Designing a minibinder against an NYN domain-containing protein

How can a small protein grip a site that mixes an exposed strand edge, oily side chains and charged groups? The edge offers backbone hydrogen bonds, the oily patches need shelter from water, and the charges need partners or solvent. Here the site belongs to an NYN domain-containing protein from a Gammaproteobacteria bacterium, and the binder has 64 residues. All structures and outcomes below are computer predictions, with no experimental test behind them.

Target sequence: MPGLLSWRSTVVREYRPAGAEVALLIDFPWLVRGVESGVDCEGLFRFAGERGKVVAANAYADWDADDLSGHRAALRGLGVEAVQVPGRSDPKREVCMRMAIDAVDLMWTAPQVGVYVVVAADGRLFPALNALRRGGRKVVGMWPAGRWS

Starting binder: NSYKLREADGYYILSIYPDDPSESPDDEVVIFLKVNPANRALLARYIEAVENGATLSEIREMLQ

Co-folded model of the target and the binder:
């Protein structure tokens, strides 16, 4: 960023119509394994919708995993895309990497999205979250709690 | 950091707003807990941490 370091550290001021559109990005294995009992995908979607119209909604997982695959029907009913990530030796990294790429890509492909509701707490997402904020987007971290590990 | 707490639809909803946006990747963090006795105790720990000046990074690590 040498050219960017030679001019304003602040990004271009956001100019958009009234009402901000929302992207909802979900680290799904973290969500399922972090809640005490049962996943309330409907509630998460409703919470995101309090911030504006949800126009992009993605849940990231290896959907071949036994504890995750059963949730696809509920997600489809909400219009949440079940994004497949590789079932590899470090599935947390695979989820974080795809989420980060998609978040940054949405700034380009869906510039009307001004609010990113991110259901994840993994610090590996930091660079993507900072990129969203430098791009003038609002980041709302949503952290279900009560996880066993 | 400042916070707001509400209860809605069977959830505790704790919204945390960073005082120093340069030290947080988030503009707002919402801790979302199903209403039950164990989660009420956990909620109290998060509120205590915020009131004692915990950063969002410190709170994020409490989740792990």
């Amino acid at each position: 960023m040498p050219g960017l370091l030679s001019w304003r550290s602040t990004v271009v001021r956001e100019y958009r119509p009234a009402g901000a559109e929302v992207a909802l990005l979900i680290d799904f294995p973290w969500l399922v394994r972090g809640v005490e009992s049962g996943v309330d995908c409907e509630g998460l979607f409703r919470f995101a919708g309090e911030r504006g119209k949800v126009v992009a909604a993605n849940a990231y997982a290896d959907w071949d995993a036994d504890d995750l695959s059963g949730h696809r029907a509920a997600l489809r009913g909400l219009g949440v895309e079940a994004v497949q990530v590789p079932g590899r030796s470090d599935p947390k990294r695979e989820v974080c990497m795809r989420m980060a790429i998609d978040a940054v890509d949405l700034m380009w492909t869906a510039p009307q999205v001004g609010v990113y509701v991110v259901v994840a707490a993994d610090g590996r997402l930091f660079p993507a979250l900072n990129a969203l904020r430098r791009g003038g987007r609002k980041v709302v971290g949503m952290w279900p709690a009560g996880r066993w590990s | 950091n400042s916070y707001k707490l509400r209860e809605a639809d069977g959830y505790y909803i704790l919204s945390i707003y960073p005082d120093d946006p340069s030290e947080s990747p988030d503009d707002e963090v919402v801790i979302f807990l199903k209403v039950n006795p164990a989660n009420r105790a956990l909620l109290a720990r998060y509120i205590e941490a915020v009131e004692n000046g915990a950063t969002l990074s410190e709170i994020r690590e409490m989740l792990q």

At the start, the binder's third strand pairs with the target's backbone from Val139 to Ala145. The preceding binder loop meets target Phe126, Leu129 and Arg133, and the second helix covers target Trp143. Each trial mutates the working design, the best binder so far.

Q: What do S24P, P25F, L33N and L63I do together?

A: The binder is predicted to bind more tightly, and this becomes the working design. Pro24 replaces serine's backbone hydrogen bond to target Arg133 with packing on Phe126 and Leu129. Phe25 keeps proline's contacts with that pair and also reaches target Val139, Val140 and Gly141. Asn33 trades packing on target Ala145 for a hydrogen bond to Asp40, while Ile63 stays on Trp143.

The binder also shifts, and its strand slips by a residue, so Asp26 inherits Asp27's salt bridge to target Arg133. Better burial of the oily patch may help, but no mutation is isolated.

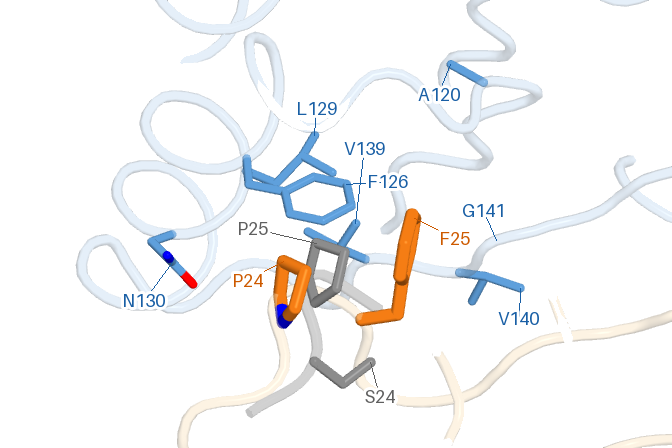
P25F and S24P near target Phe126, Leu129 and Val139, with the old binder laid onto the new pose; old side chains are gray, new ones orange and target residues blue. In every panel, a dashed line is a polar contact in that particular model; a bond that most other predictions lack is treated as absent in the text.

Q: What about N39E, in the first helix?

A: It is predicted to weaken binding and is dropped. Asparagine and glutamate both only graze target Ala145 and Gly146, so the contacts offer no explanation.

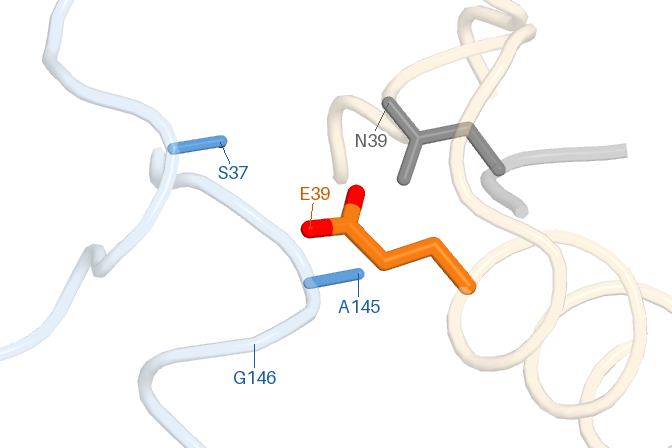
N39E beside target Ser37, Ala145 and Gly146.

Q: How does I31V, in the third strand, fare?

A: The calculation disfavors it, and Ile31 stays. Isoleucine packs against target Leu44, Phe47 and Met142. Valine keeps the backbone pairing but reaches only Phe47 of these, suggesting that a side chain one carbon shorter underfills this hydrophobic pocket.

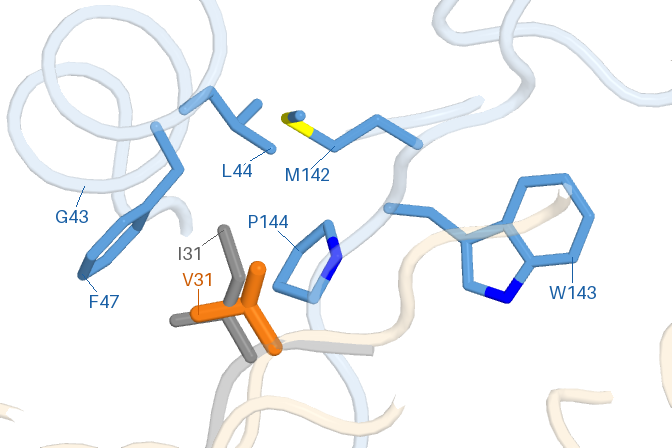
I31V among target Leu44, Phe47 and Met142.

Q: What follows from N36S, in a loop?

A: The binder is predicted to bind much more weakly, so Asn36 remains. Asparagine brushes target Ser149, and serine makes no lasting contact. So faint a touch hardly explains so large a loss.

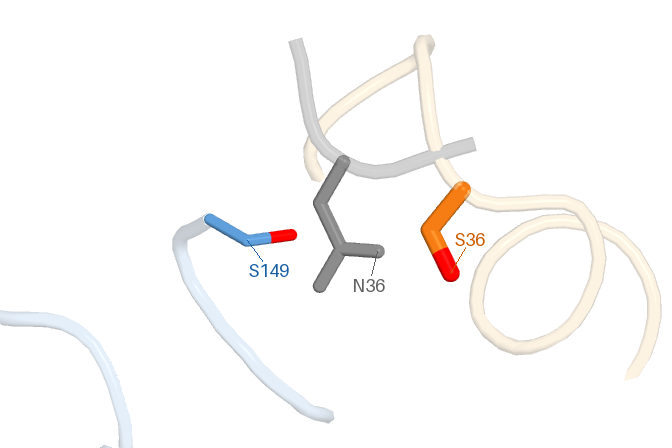
N36S near target Ser149.

Q: What does E28F do in the third strand?

A: It is predicted to be harmless, but brings no clear gain and is not kept. Glutamate already rests on target Trp143. Phenylalanine adds Gly141, while binder Leu42 loses touch with target Ala145. An extra contact need not improve a design.

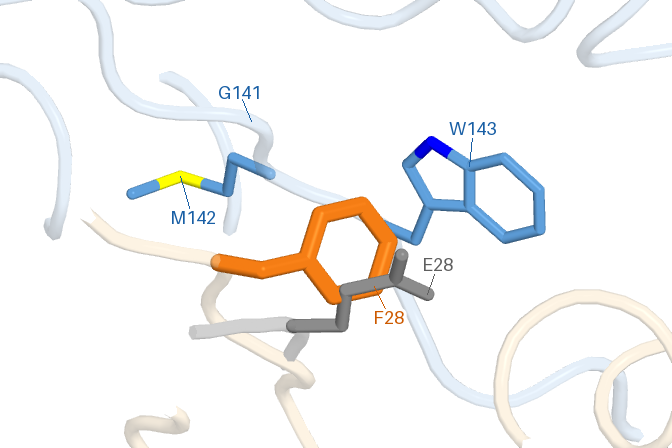
E28F beside target Gly141, Met142 and Trp143.

Q: How do the loop mutations P24F, F25T and D26Y turn out?

A: They are predicted to weaken binding greatly and are discarded. The binder shifts, and Phe24 gives up proline's packing for a backbone hydrogen bond to target Arg133. Thr25 retains only Phe126 and Leu129 of its target partners. Tyr26 moves onto the oily patch, abandoning aspartate's salt bridge to target Arg133. Binder Asp27 takes over that bridge but loses target Arg51. The rearranged loop probably fits less well.

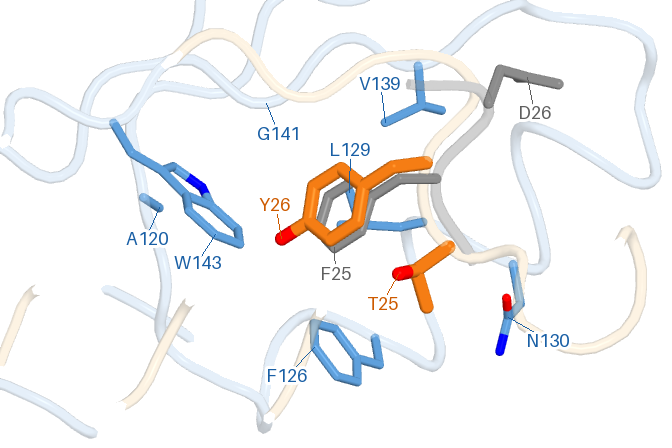
D26Y and F25T near target Phe126, Leu129 and Trp143, with the old binder laid onto the new pose.

Q: What is the effect of I63V, in the second helix?

A: Predicted binding is about unchanged, and the working design keeps isoleucine. Valine still lies against target Trp143 and also meets target Trp30, so a somewhat smaller hydrophobic residue seems acceptable here.

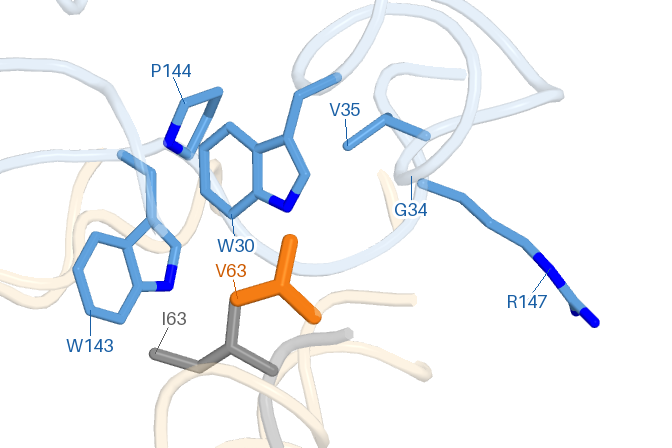
I63V near target Trp30 and Trp143.

Q: What happens with D27H, E28V and F32Y, all in the third strand?

A: Together they are predicted to be harmless, though none is adopted. His27 loses aspartate's salt bridge to target Arg51 but preserves the backbone pairing with Gly141. Val28 adds target Gly141 to its Trp143 contact, and Tyr32 sits on Ala145 as phenylalanine does. The bridge may be dispensable, or the other changes may compensate.

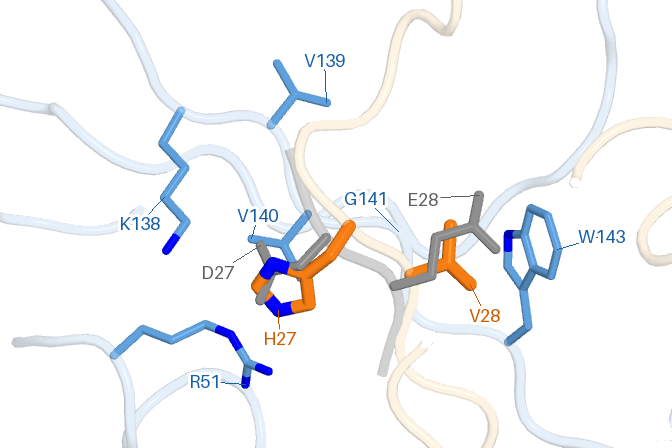
D27H and E28V near target Arg51, Val140 and Trp143.

Q: How does the binder respond to V29T, F32M, I63L and Q64E?

A: The calculation strongly disfavors this set, which is rejected. No reliable complex emerges, so the new contacts are unknown. In the working design, Val29 pairs with the target strand and packs on Met142, Phe32 meets Ala145, Ile63 meets Trp143, and Gln64 skims Trp30. Threonine's hydroxyl may suit the oily setting poorly, but that remains a guess.

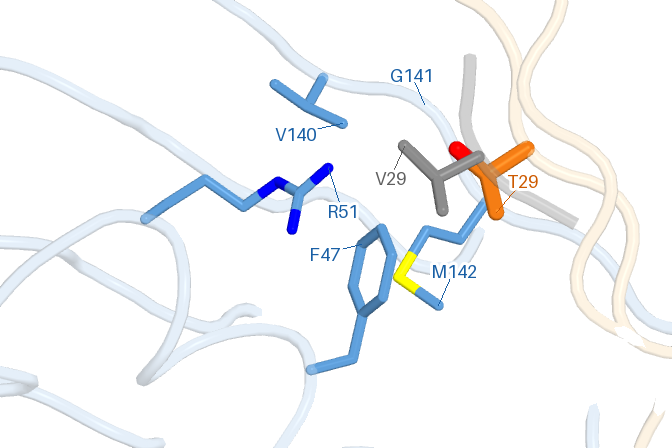
V29T near target Phe47, Val140 and Met142.

Q: What comes of E28D, L42K and R60E?

A: They are predicted to be very harmful and are left behind. Again the binder finds no dependable placement. The original residues touch nonpolar target surfaces: Glu28 on Trp143, Leu42 on Ala145, and Arg60 on Phe126 and Trp143. Arginine can lie favorably against aromatic rings, which glutamate does poorly, although any of these mutations could be responsible.

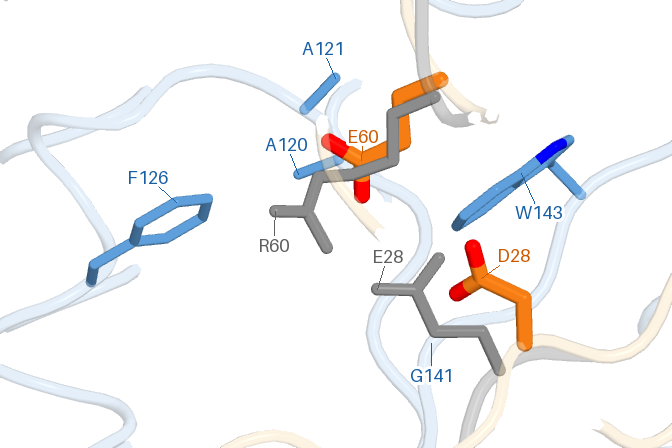
R60E and E28D near target Phe126 and Trp143, with the variant laid onto the earlier design's pose.

Q: What do I13V, D27N, I31A and L42I bring?

A: Much weaker binding is predicted, so the working design stands. Val13 still touches target Phe47, Asn27 loses the Arg51 salt bridge, and Ile42 meets Gly146 and Arg147 instead of Ala145. Ala31 loses target Leu44 and Met142, as valine does, which fits the idea of an underfilled pocket without proving it.

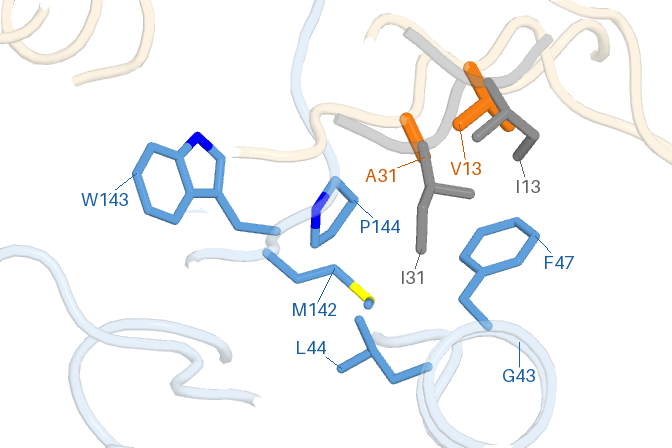
I31A and I13V near target Leu44, Phe47 and Met142.

Q: How do D27E, E28F and I63L perform as a group?

A: They are predicted to strengthen binding and enter the working design. Glu27, longer than aspartate, keeps the salt bridge to target Arg51 and extends the backbone pairing to Val139. Phe28 covers target Gly141 as well as Trp143, Leu63 adds Ala145 to its Trp143 contact, and binder Gln64 settles on Trp143 too. The gain comes despite binder Arg6 approaching the like-charged target Arg51. Since E28F alone is neutral, the benefit presumably needs at least one of its companions.

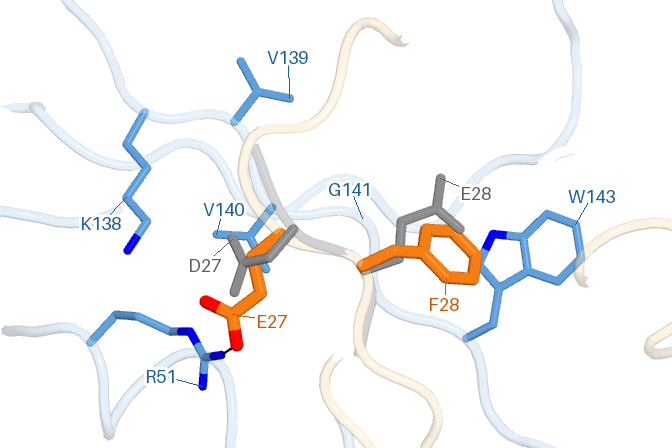
D27E and E28F near target Arg51, Val139 and Trp143.

Q: What results from Y11F, E23K and R60A?

A: The trio is predicted to weaken binding sharply and is set aside. Phe11, in the second strand, lacks tyrosine's hydroxyl and loses the hydrogen bond to target Asp40. Lys23 touches target Phe126 and loses the backbone hydrogen bond to Arg133, whose positive charge may repel it. Ala60 keeps target Trp143 but no longer reaches Phe126. Each loss could contribute.

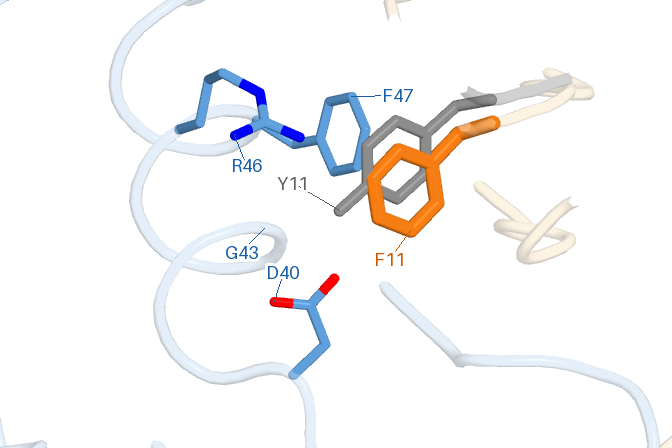
Y11F beside target Asp40, Arg46 and Phe47.

Q: Where do D9P, P24M, F32L and L63A lead?

A: This variant is predicted to bind far more weakly and is not retained. As the binder shifts, Pro9 loses a faint contact with target Arg46, Met24 leaves Phe126 and Leu129, Leu32 only skims Ala145, and Ala63 comes away from Trp143 and Ala145. Thinner hydrophobic coverage is a plausible cause.

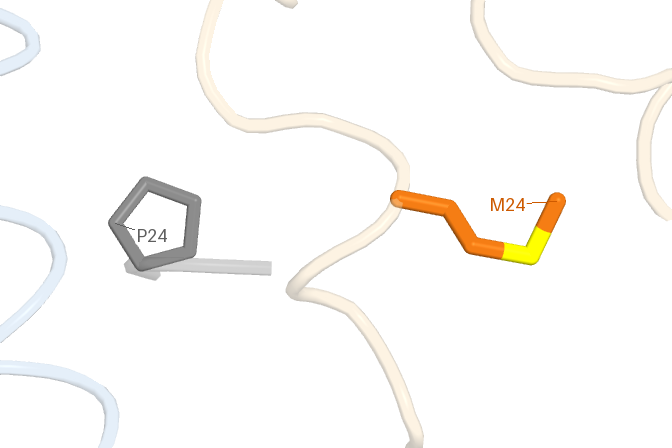
P24M, with the old binder laid onto the new pose and no target residue near enough to draw.

Q: What about P24K, I31F and F32H?

A: They are heavily disfavored by the calculation and go no further. No trustworthy arrangement is found. Lysine and histidine replace nonpolar residues that rest on target Phe126 and Leu129, and on Ala145, respectively. Phenylalanine may also crowd Ile31's place against target Phe47 and Met142, but these effects cannot be separated.

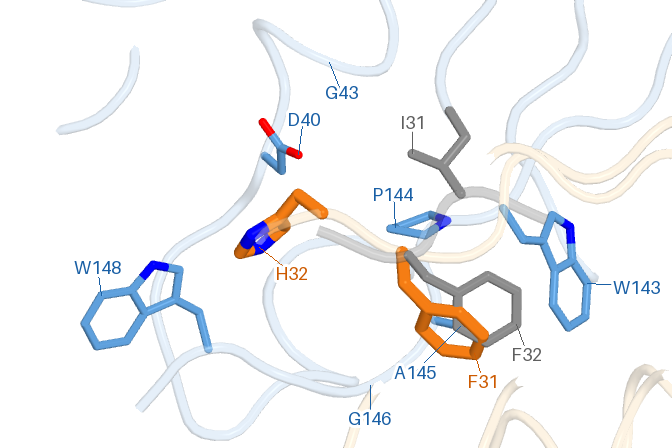
I31F and F32H near target Asp40, Trp143 and Ala145, with the variant laid onto the earlier design's pose.

Q: How do E23P, E27D, N36D and N39D fare?

A: They are predicted to be very harmful, leaving the working design as it is. The binder shifts, and Pro23 loses the backbone hydrogen bond to target Arg133. Asp27 bridges to both Arg51 and Lys138 of the target but no longer pairs with Val139. Asp36 and Asp39, like the asparagines before them, make little or no contact. An added salt bridge evidently does not outweigh the other changes.

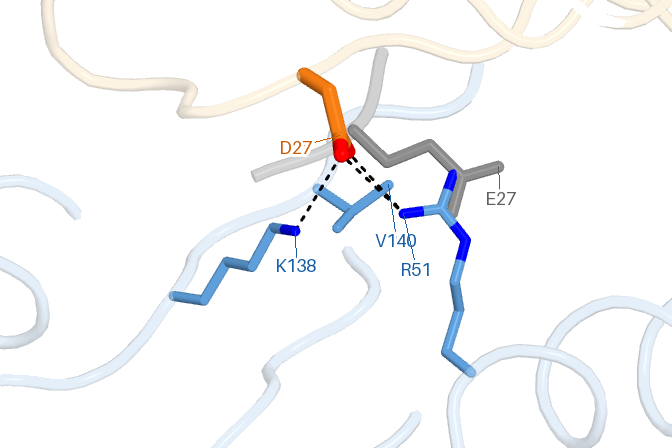
E27D near target Arg51, Lys138 and Val140, with the old binder laid onto the new pose.

Q: What does Y46I do in the first helix?

A: It is predicted to be helpful and joins the working design. Neither side chain touches the target steadily in this pose, and binder Leu63 actually loses target Ala145. The contacts do not explain the gain, which might arise within the binder's own fold.

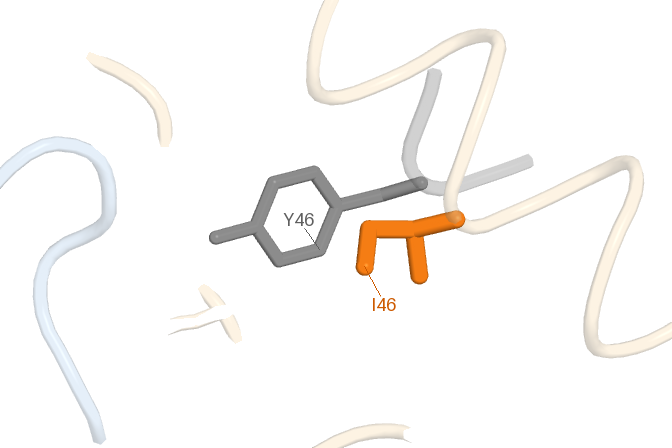
Y46I, with no target residue near enough to draw.

That design is the best overall, and is predicted to bind much more tightly than the starting binder. It carries S24P, P25F, D27E, E28F, L33N and Y46I, with position 63 back at leucine.

Final binder: NSYKLREADGYYILSIYPDDPSEPFDEFVVIFNKVNPANRALLARIIEAVENGATLSEIREMLQ

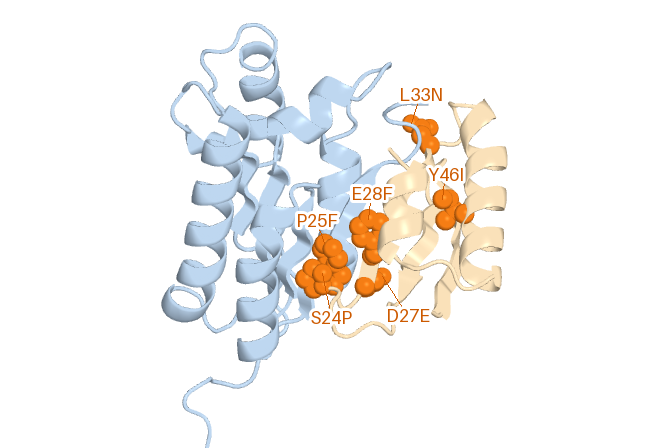
The final complex, with the target pale blue, the binder pale orange and side chains that differ from the start as orange spheres.

For this target, the predictions favor a binder strand paired with the edge from Val139 to Ala145 and flanked by hydrophobic side chains. The clearest preference is isoleucine at binder position 31, against target Phe47 and Met142. Evidence from grouped mutations supports Pro24 and Phe25 over target Phe126 and Leu129, Val29 on Met142, Phe32 on Ala145, and Arg60 with a medium-sized hydrophobic residue at 63 on Trp143. Position 28 accepts glutamate or phenylalanine.

Around the rim, the favored design matches binder Asp26 with target Arg133, Glu27 with Arg51, Arg6 with Glu50, Asp9 with Arg46, and Tyr11's hydroxyl with Asp40. The calculations argue against shrinking position 31 and, less directly, against stripping packing from the loop or second helix. They also favor keeping binder Asn36, Asn39 and Ile46, even though these hardly touch the target.